Designing a minibinder against a four helix bundle protein

The target was a four helix bundle protein from Bacteroidota, or possibly one domain of it.

Target sequence: MKGSENIIVKLTFDFALEIINYCETLEANKRFVIANQLLKSGTSIGTNVREAQNAESKKDFIHKFKIAAKEIEETIYWLDLCHFSKSYPDCSHLKTQIQPITKIIKI

Starting binder: DEVEIAEEIIERLEEMPKETIKEVDMSKKEAKRFSRNLKKFKKALRKAAEEGELEELYKWYLVKFLNKAGLSKEAFYKFVMKLN

Co-folded model of the target and the binder:
């Protein structure tokens, strides 16, 4: 139906699921502060993209995408911190998965 | 200058279908659907640029194109990663 045919909604939803899984691993390793920040920013991409699909105007649609773009930048920052921190779980699959999303939404 | 930006984007979009079709071995039906919707996208970009609305409407038209183009996951990834 409409949701399953909307590629950016699907990509950001699938990304949010992988973010949740990674954050659960962070919590298992007692990285609660970073997990909380990453969860919020990483899942907010998809919530803003989904809200954009119900926009009443093109301007509202673009506004929601600008918010999603800011969440993408924050998510990349947290993922970079996880990547370069010693003993943090591998997040390379998330860094790969966010790339097509970034190309569509950012800028 | 939005018109110059739009024409640069369109030039890249005119080259990308051949590369994408070859790289992912699209069927004739898939290629026709992709090309038809790409034409609509390019026309929308030109109109938006002529009206000074390219920056505001690019994402709107890009998402509409991607939703209608019927790309497989592989074709979608390769196309999107070639966007600037």
């Amino acid at each position: 139906m409409k949701g399953s045919e909307n590629i950016i909604v699907k990509l950001t939803f699938d990304f949010a699921l992988e973010i949740i899984n990674y954050c659960e691993t962070l919590e298992a390793n007692k990285r609660f502060v970073i997990a909380n920040q990453l969860l919020k920013s990483g899942t907010s991409i998809g919530t803003n993209v989904r809200e954009a699909q119900n926009a009443e105007s093109k301007k509202d649609f673009i506004h929601k995408f600008k918010i999603a773009a800011k969440e993408i930048e924050e998510t990349i920052y947290w993922l970079d911190l996880c990547h370069f921190s010693k003993s943090y779980p591998d997040c390379s699959h998330l860094k790969t998965q966010i790339q097509p999303i970034t190309k569509i939404i950012k800028i | 200058d939005e018109v110059e930006i739009a024409e640069e984007i369109i030039e890249r979009l005119e080259e990308m279908p051949k590369e994408t079709i070859k790289e992912v071995d699209m069927s004739k039906k898939e290629a026709k659907r992709f090309s038809r919707n790409l034409k609509k996208f390019k026309k929308a970009l030109r109109k938006a640029a002529e009206e000074g609305e390219l920056e505001e409407l690019y994402k709107w038209y890009l998402v509409k194109f991607l939703n209608k183009a019927g790309l497989s996951k592989e074709a979608f990834y390769k196309f999107v990663m070639k966007l600037n």

Every structure and outcome here came from computation, and none was measured in an assay.

The first variant carried W60E, Y61Q, K73D and V80M, and at a glance it seemed to hurt predicted binding badly. No reliable complex emerged. In the starting binder, Trp60 had rested against the target's Lys58 and Phe61, Tyr61 had hydrogen-bonded to that lysine, and Val80 had sat against the target's Pro100, Lys103 and Ile104. Losing the aromatic rings may have been costly, but no substitution was isolated. The starting design remained the template, the best so far.

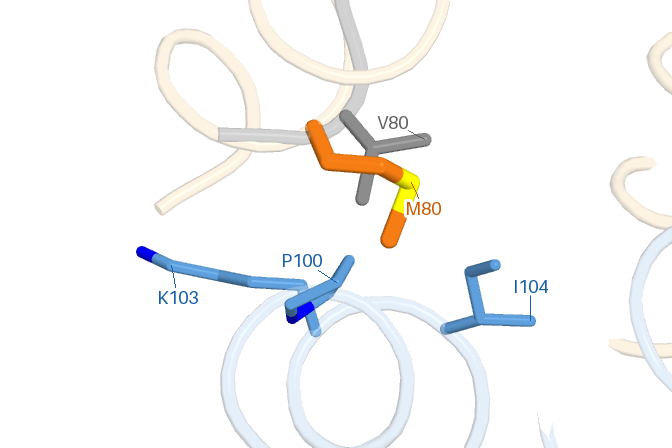
V80M laid onto the earlier pose near target Pro100, Lys103 and Ile104, with the old side chain gray, the new one orange and target residues blue. Dashes in these pictures mark polar contacts in a single prediction; only those that persist from model to model count as bonds in the text.

Basically, E56Q with F76P pushed predicted binding far downward. The binder's Glu56 had only grazed the target, while Phe76 had covered the target's Ile7, Leu11 and Ile104. Proline lacks the backbone hydrogen a helix needs, so it may have disturbed the binder's fourth helix.

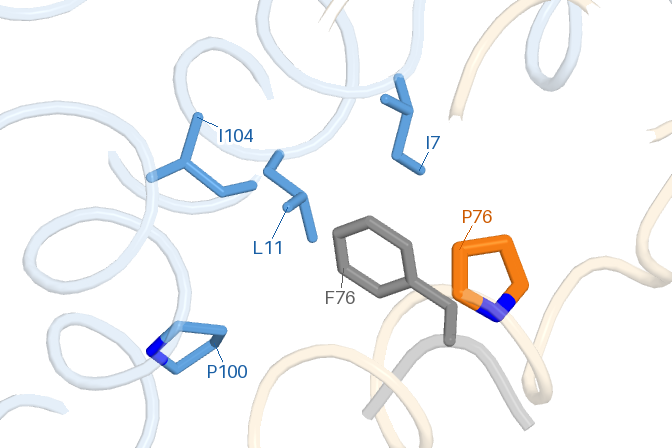
F76P beside target Ile7, Leu11, Pro100 and Ile104.

In the variant with E56A and K73L, predicted recognition of the target was poorer. Its placement became uncertain, although the binder's Glu56 had hardly reached the target and Lys73 had no steady partner there. The contacts did not explain this loss.

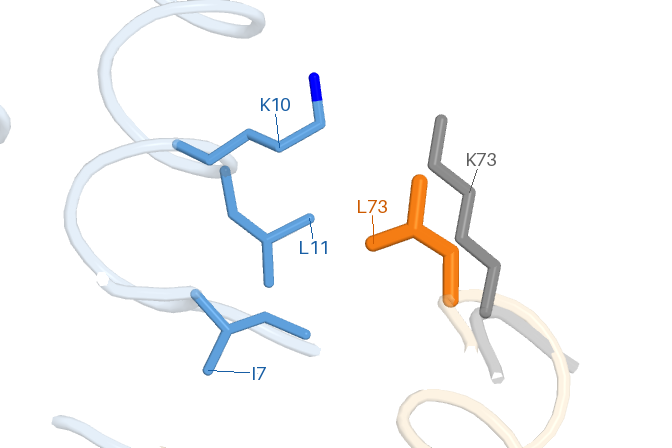
K73L near target Ile7, Lys10 and Leu11.

The variant with K59W, Y61D, F76M and N84A lost a great deal of predicted affinity. It had no dependable pose. The binder's Lys59, in the third helix, had hydrogen-bonded to the backbone of the target's Lys106 and Ile107. Tryptophan could hardly copy that reach, though the other substitutions may have contributed.

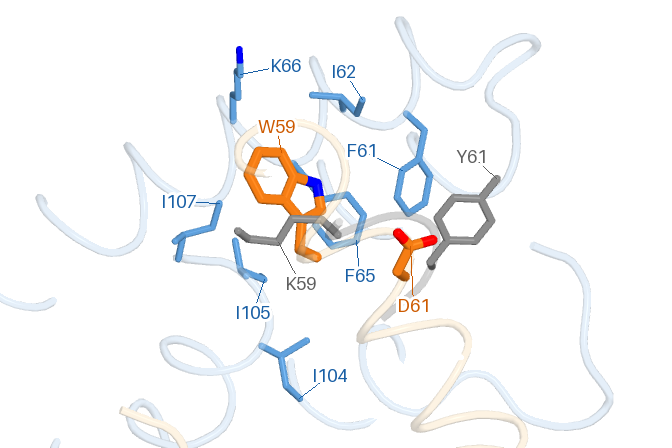
K59W and Y61D with target Phe61, Ile62, Phe65, Ile104, Ile105 and Ile107.

Against the template, L66M with L83D likely lost on predicted binding, and by a wide margin. The binder's Leu66 had leaned on the target's Ile104, and the backbone of Leu83 had hydrogen-bonded to the target's Lys103. Aspartate keeps that backbone, so a charge replacing a greasy side chain, or poorer packing by methionine, seemed more plausible causes. The model offered no firm pose to check.

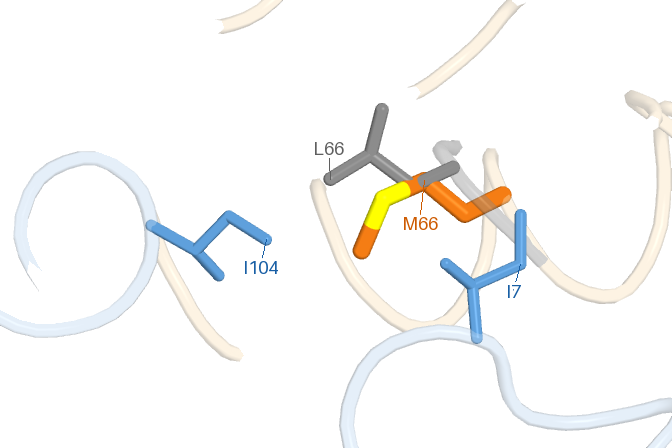
L66M beside target Ile7 and Ile104.

My guess from the prediction was that L62Q with F76V strengthened binding greatly. Both actually gave up contact: the binder's Gln62 only brushed the target's Lys103 and Ile104, where leucine had pressed on Ile104, and Val76 kept Ile7 but let go of Leu11 and Ile104. Meanwhile, the binder's Lys59 gained hydrogen bonds to the backbone of the target's Lys103 and Ile104, and Glu56 settled against the target's own Lys59. Less hydrophobic bulk may have let the helices seat better, though neither substitution could be credited alone. This variant became the template.

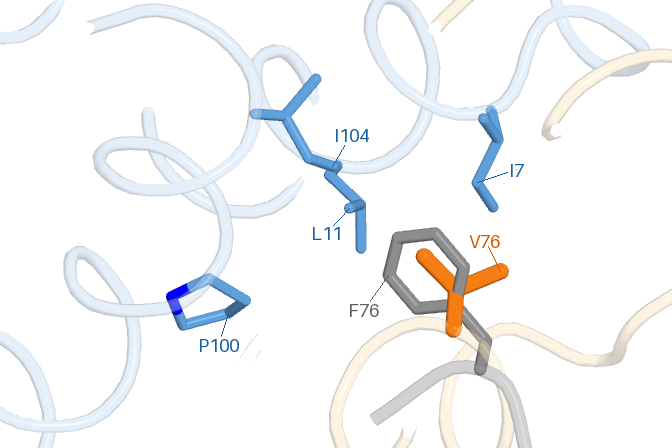
F76V with target Ile7, Leu11, Pro100 and Ile104.

On a quick look, W60Y, Q62P, K73E and M81Q together seemed very harmful to predicted binding. No trustworthy pose remained. In the new template, the binder's Lys73 had formed a salt bridge with the target's Asp14, and Met81 had lain against the target's Gln99 and Lys103. Both partnerships were altered, but a proline within the third helix could have been damaging enough by itself.

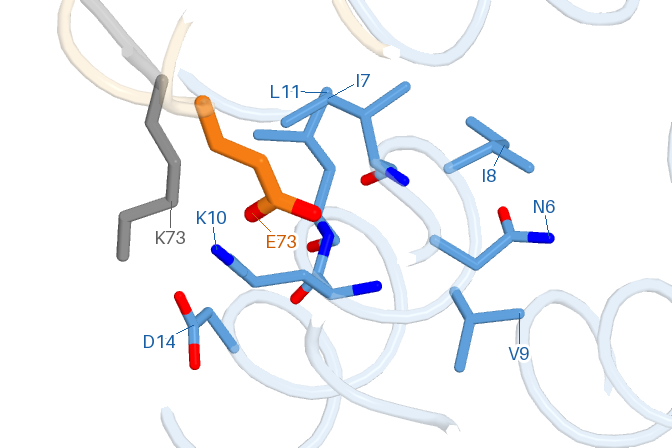
K73E laid onto the earlier pose near target Ile7, Lys10, Leu11 and Asp14.

In essence, K59Y with Y77Q moved predicted binding downward. The binder's Tyr59 still touched the target's Ile104 and now lay against Lys106, but the lysine's hydrogen bonds to the target backbone were gone. Gln77 kept the target's Pro100 and added Leu11. That suggested the loss lay at position 59, where a ring could not replace an amine able to donate hydrogen bonds in several directions.

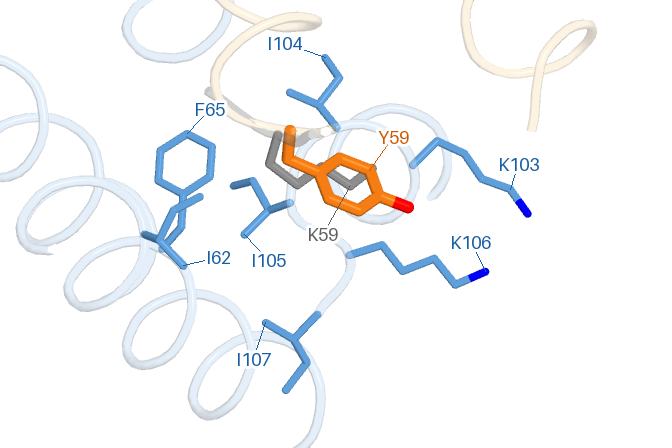
K59Y among target Phe65, Lys103, Ile104, Lys106 and Ile107.

With Y77F and V80D, predicted recognition was much poorer. The complex could not be modelled with confidence. At binder position 77, next to the target's Pro100, only a hydroxyl was removed. The likelier cause was aspartate at position 80, which put a charge where valine had nestled against the target's Pro100, Lys103 and Ile104. Burying a carboxylate is usually expensive.

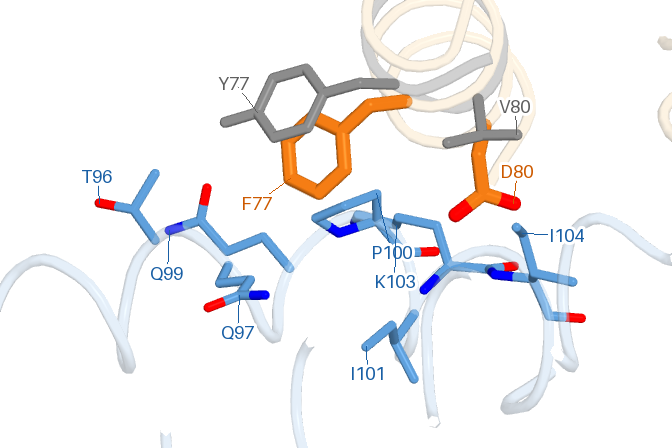
V80D and Y77F laid onto the earlier pose near target Pro100, Lys103 and Ile104.

The variant with E56D and Q62H suffered a large drop in predicted affinity. Its position on the target was unresolved. Aspartate shortened the binder side chain that had lain along the target's Lys59, and histidine put a rigid ring near the target's Lys103 and Ile104. Reach or crowding might have mattered, but the modest original contacts did not account for so large an effect.

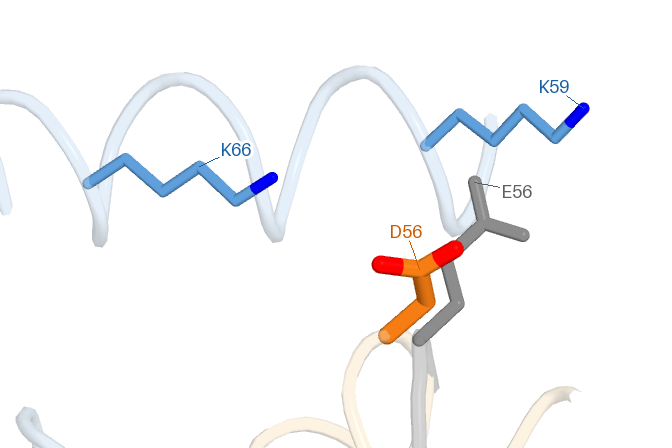
E56D near target Lys59 and Lys66.

Compared with the template, E56Y, Q62H, L66D and Y77F likely lost heavily on predicted binding. Again there was no credible pose. Aspartate replaced the binder's leucine against the target's Ile104, a poor chemical match. Q62H and Y77F had each appeared in another losing variant, but never alone.

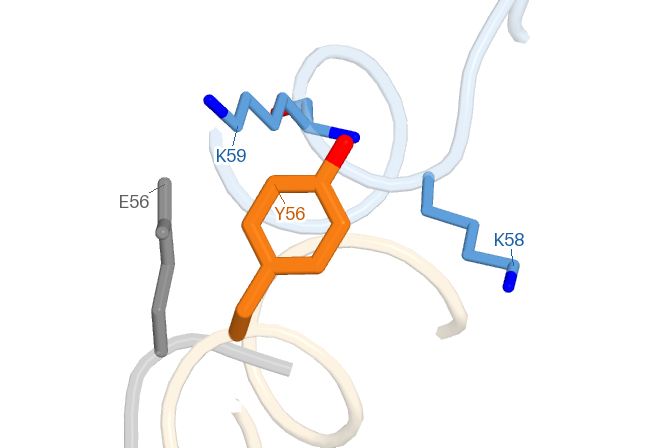
E56Y laid onto the earlier pose near target Lys58 and Lys59.

My reading of the prediction was that K59W, W60F, N67F and N84W weakened binding severely. The binder's Lys59 and Asn67 had hydrogen-bonded to the target backbone, the latter at Ile7, and Asn84 to the target's Lys103. Trading these polar side chains for large rings probably removed the bonds, though no reliable structure showed it. W60F was the mildest change chemically.

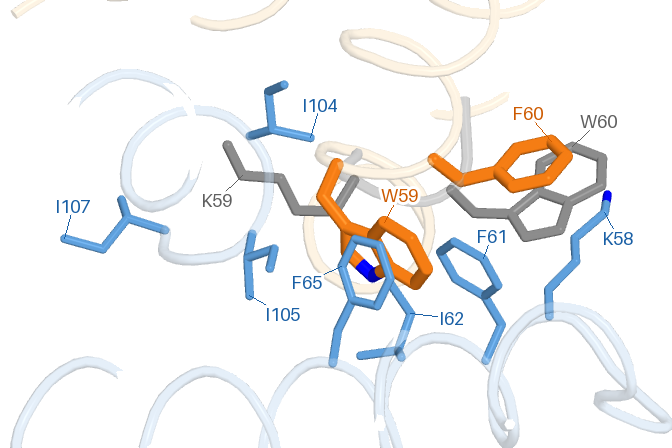
K59W and W60F laid onto the earlier pose near target Lys58, Phe61, Phe65 and Ile104.

At first pass, E56I with V63N seemed to hurt predicted binding. The binder's Ile56 left the target's Lys59 and only skimmed Ile62. Asn63 kept the target's Phe61 and found a hydrogen bond to Gln53, but lost Phe65. That bond, and a new one from the binder's Gln62 to the backbone of the target's Ile104, apparently did not repay the lost packing.

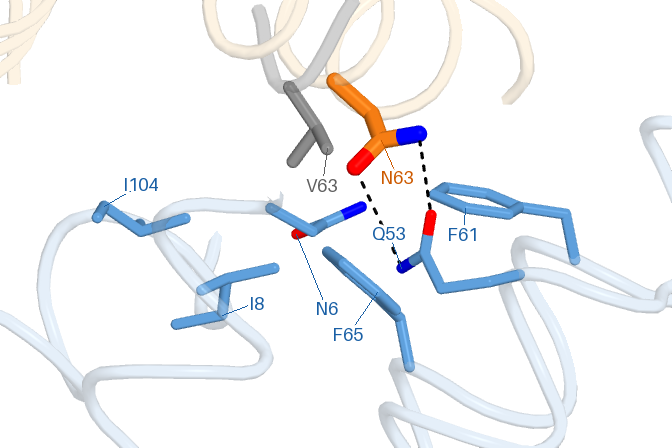
V63N with target Gln53, Phe61 and Phe65.

Put simply, L57P, K59Q, V76M and Y77M drove predicted binding sharply downward. No convincing complex formed. Proline entered the third helix where the binder's Leu57 had met the target's Lys58, and glutamine removed the charged amine at binder position 59. Either could have sufficed, leaving the methionines' effects unknown.

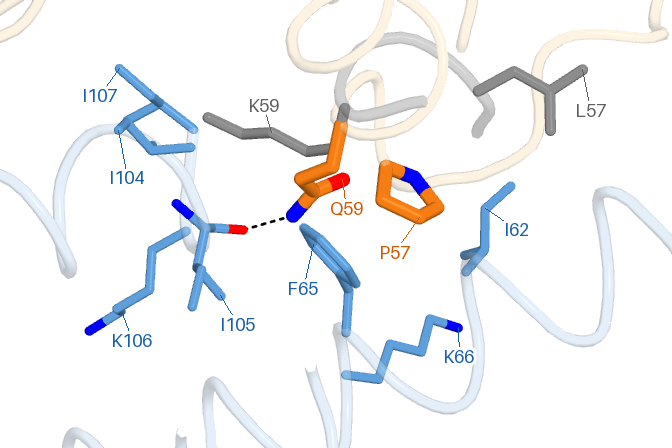
K59Q and L57P near target Ile62, Phe65, Ile104, Lys106 and Ile107.

In the variant with L57K, K59F, L66Y and N67F, predicted recognition was far poorer. The pose was again uncertain. Phenylalanine side chains could not supply the hydrogen bonds of the binder's Lys59 and Asn67, and the new Lys57 may have been repelled by the target's Lys58.

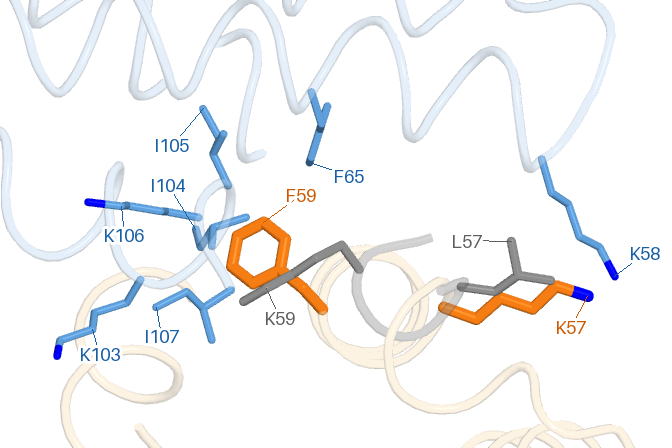
K59F and L57K laid onto the earlier pose near target Lys58, Phe65, Ile104 and Lys106.

The variant with I9K, W60F, K73E and Y77K gained predicted affinity. The binder's Glu73 traded the salt bridge with the target's Asp14 for one with Lys10 and lay against Ile7 and Leu11, although it sat close to Asp14's like charge. Phe60 preserved the contacts with the target's Lys58 and Phe61, Lys77 kept Pro100, and Lys9 had no steady target contact. The binder's Tyr61 also settled against the target's Lys58, and Met81 regained Pro100. No substitution earned the credit alone, but the earlier losses involving K73E and W60F now seemed due to their companions. This variant became the template.

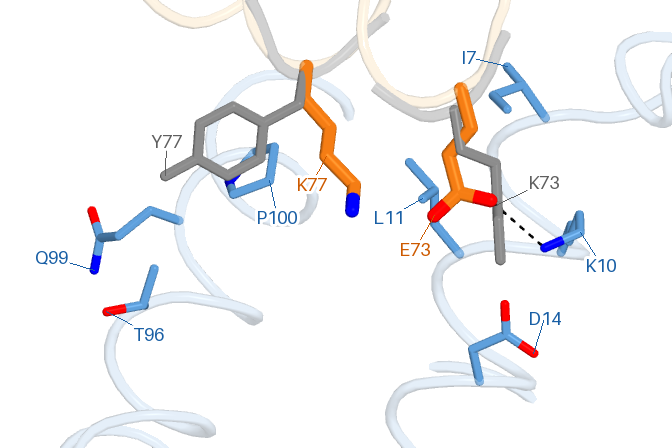
K73E and Y77K with target Ile7, Lys10, Leu11, Asp14 and Pro100.

Against that template, E56R with L57V likely lost on predicted binding. The binder's Arg56 made only glancing contact with the target's Lys59 and Ile62, perhaps because like charges repelled. Val57 still met the target's Lys58, but the hydrogen bond from the binder's Tyr61 to that lysine disappeared.

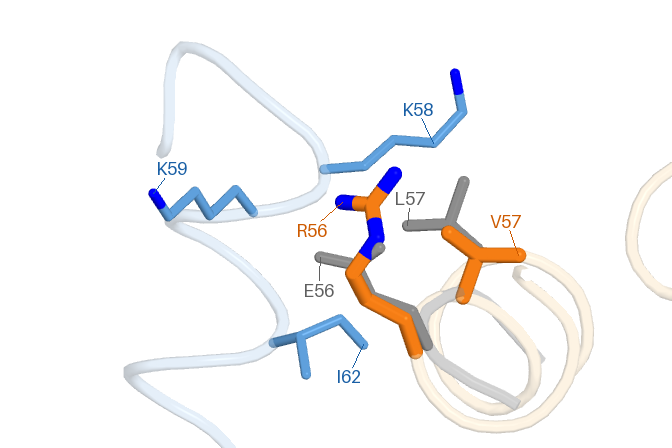
E56R and L57V beside target Lys58, Lys59 and Ile62.

The best design overall therefore carried L62Q and F76V, followed by I9K, W60F, K73E and Y77K. It was predicted to bind far better than the start, with a confidently modelled interface.

Final binder: DEVEIAEEKIERLEEMPKETIKEVDMSKKEAKRFSRNLKKFKKALRKAAEEGELEELYKFYQVKFLNKAGLSEEAVKKFVMKLN

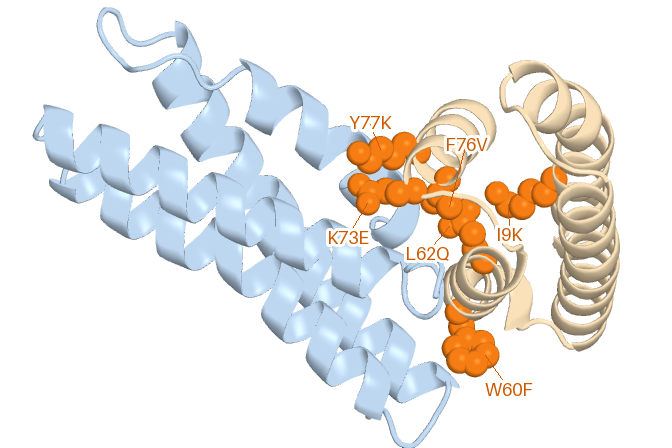
The final complex, with the target pale blue, the binder pale orange and side chains that differ from the start as orange spheres.

So what did this target want? The predictions favored an interface carried by the binder's third and fourth helices. Lysine at binder position 59 bonded to the target backbone at Lys103, Ile104 and Lys106, and every variant replacing it fared worse. Asn67 bonded to the backbone of the target's Ile7. Glu56 suited the target's Lys59, while Leu57, an aromatic ring at 60 and Tyr61 gathered around the target's Lys58.

The predictions also favored nonpolar side chains at binder position 63, against the target's Phe61 and Phe65, and at 66, 80 and 81, along the target surface from Gln99 to Ile104. Less hydrophobic bulk was preferred in the pairing of Gln62 with Val76. Glutamate at 73, facing the target's Lys10, and lysine at 77 worked as part of a combination.

Since substitutions always came in groups, the warnings remained inferences. The predictions argued against proline within these helices, aspartate at the nonpolar contacts, and bulky rings in place of the hydrogen-bonding side chains at 59 and 67.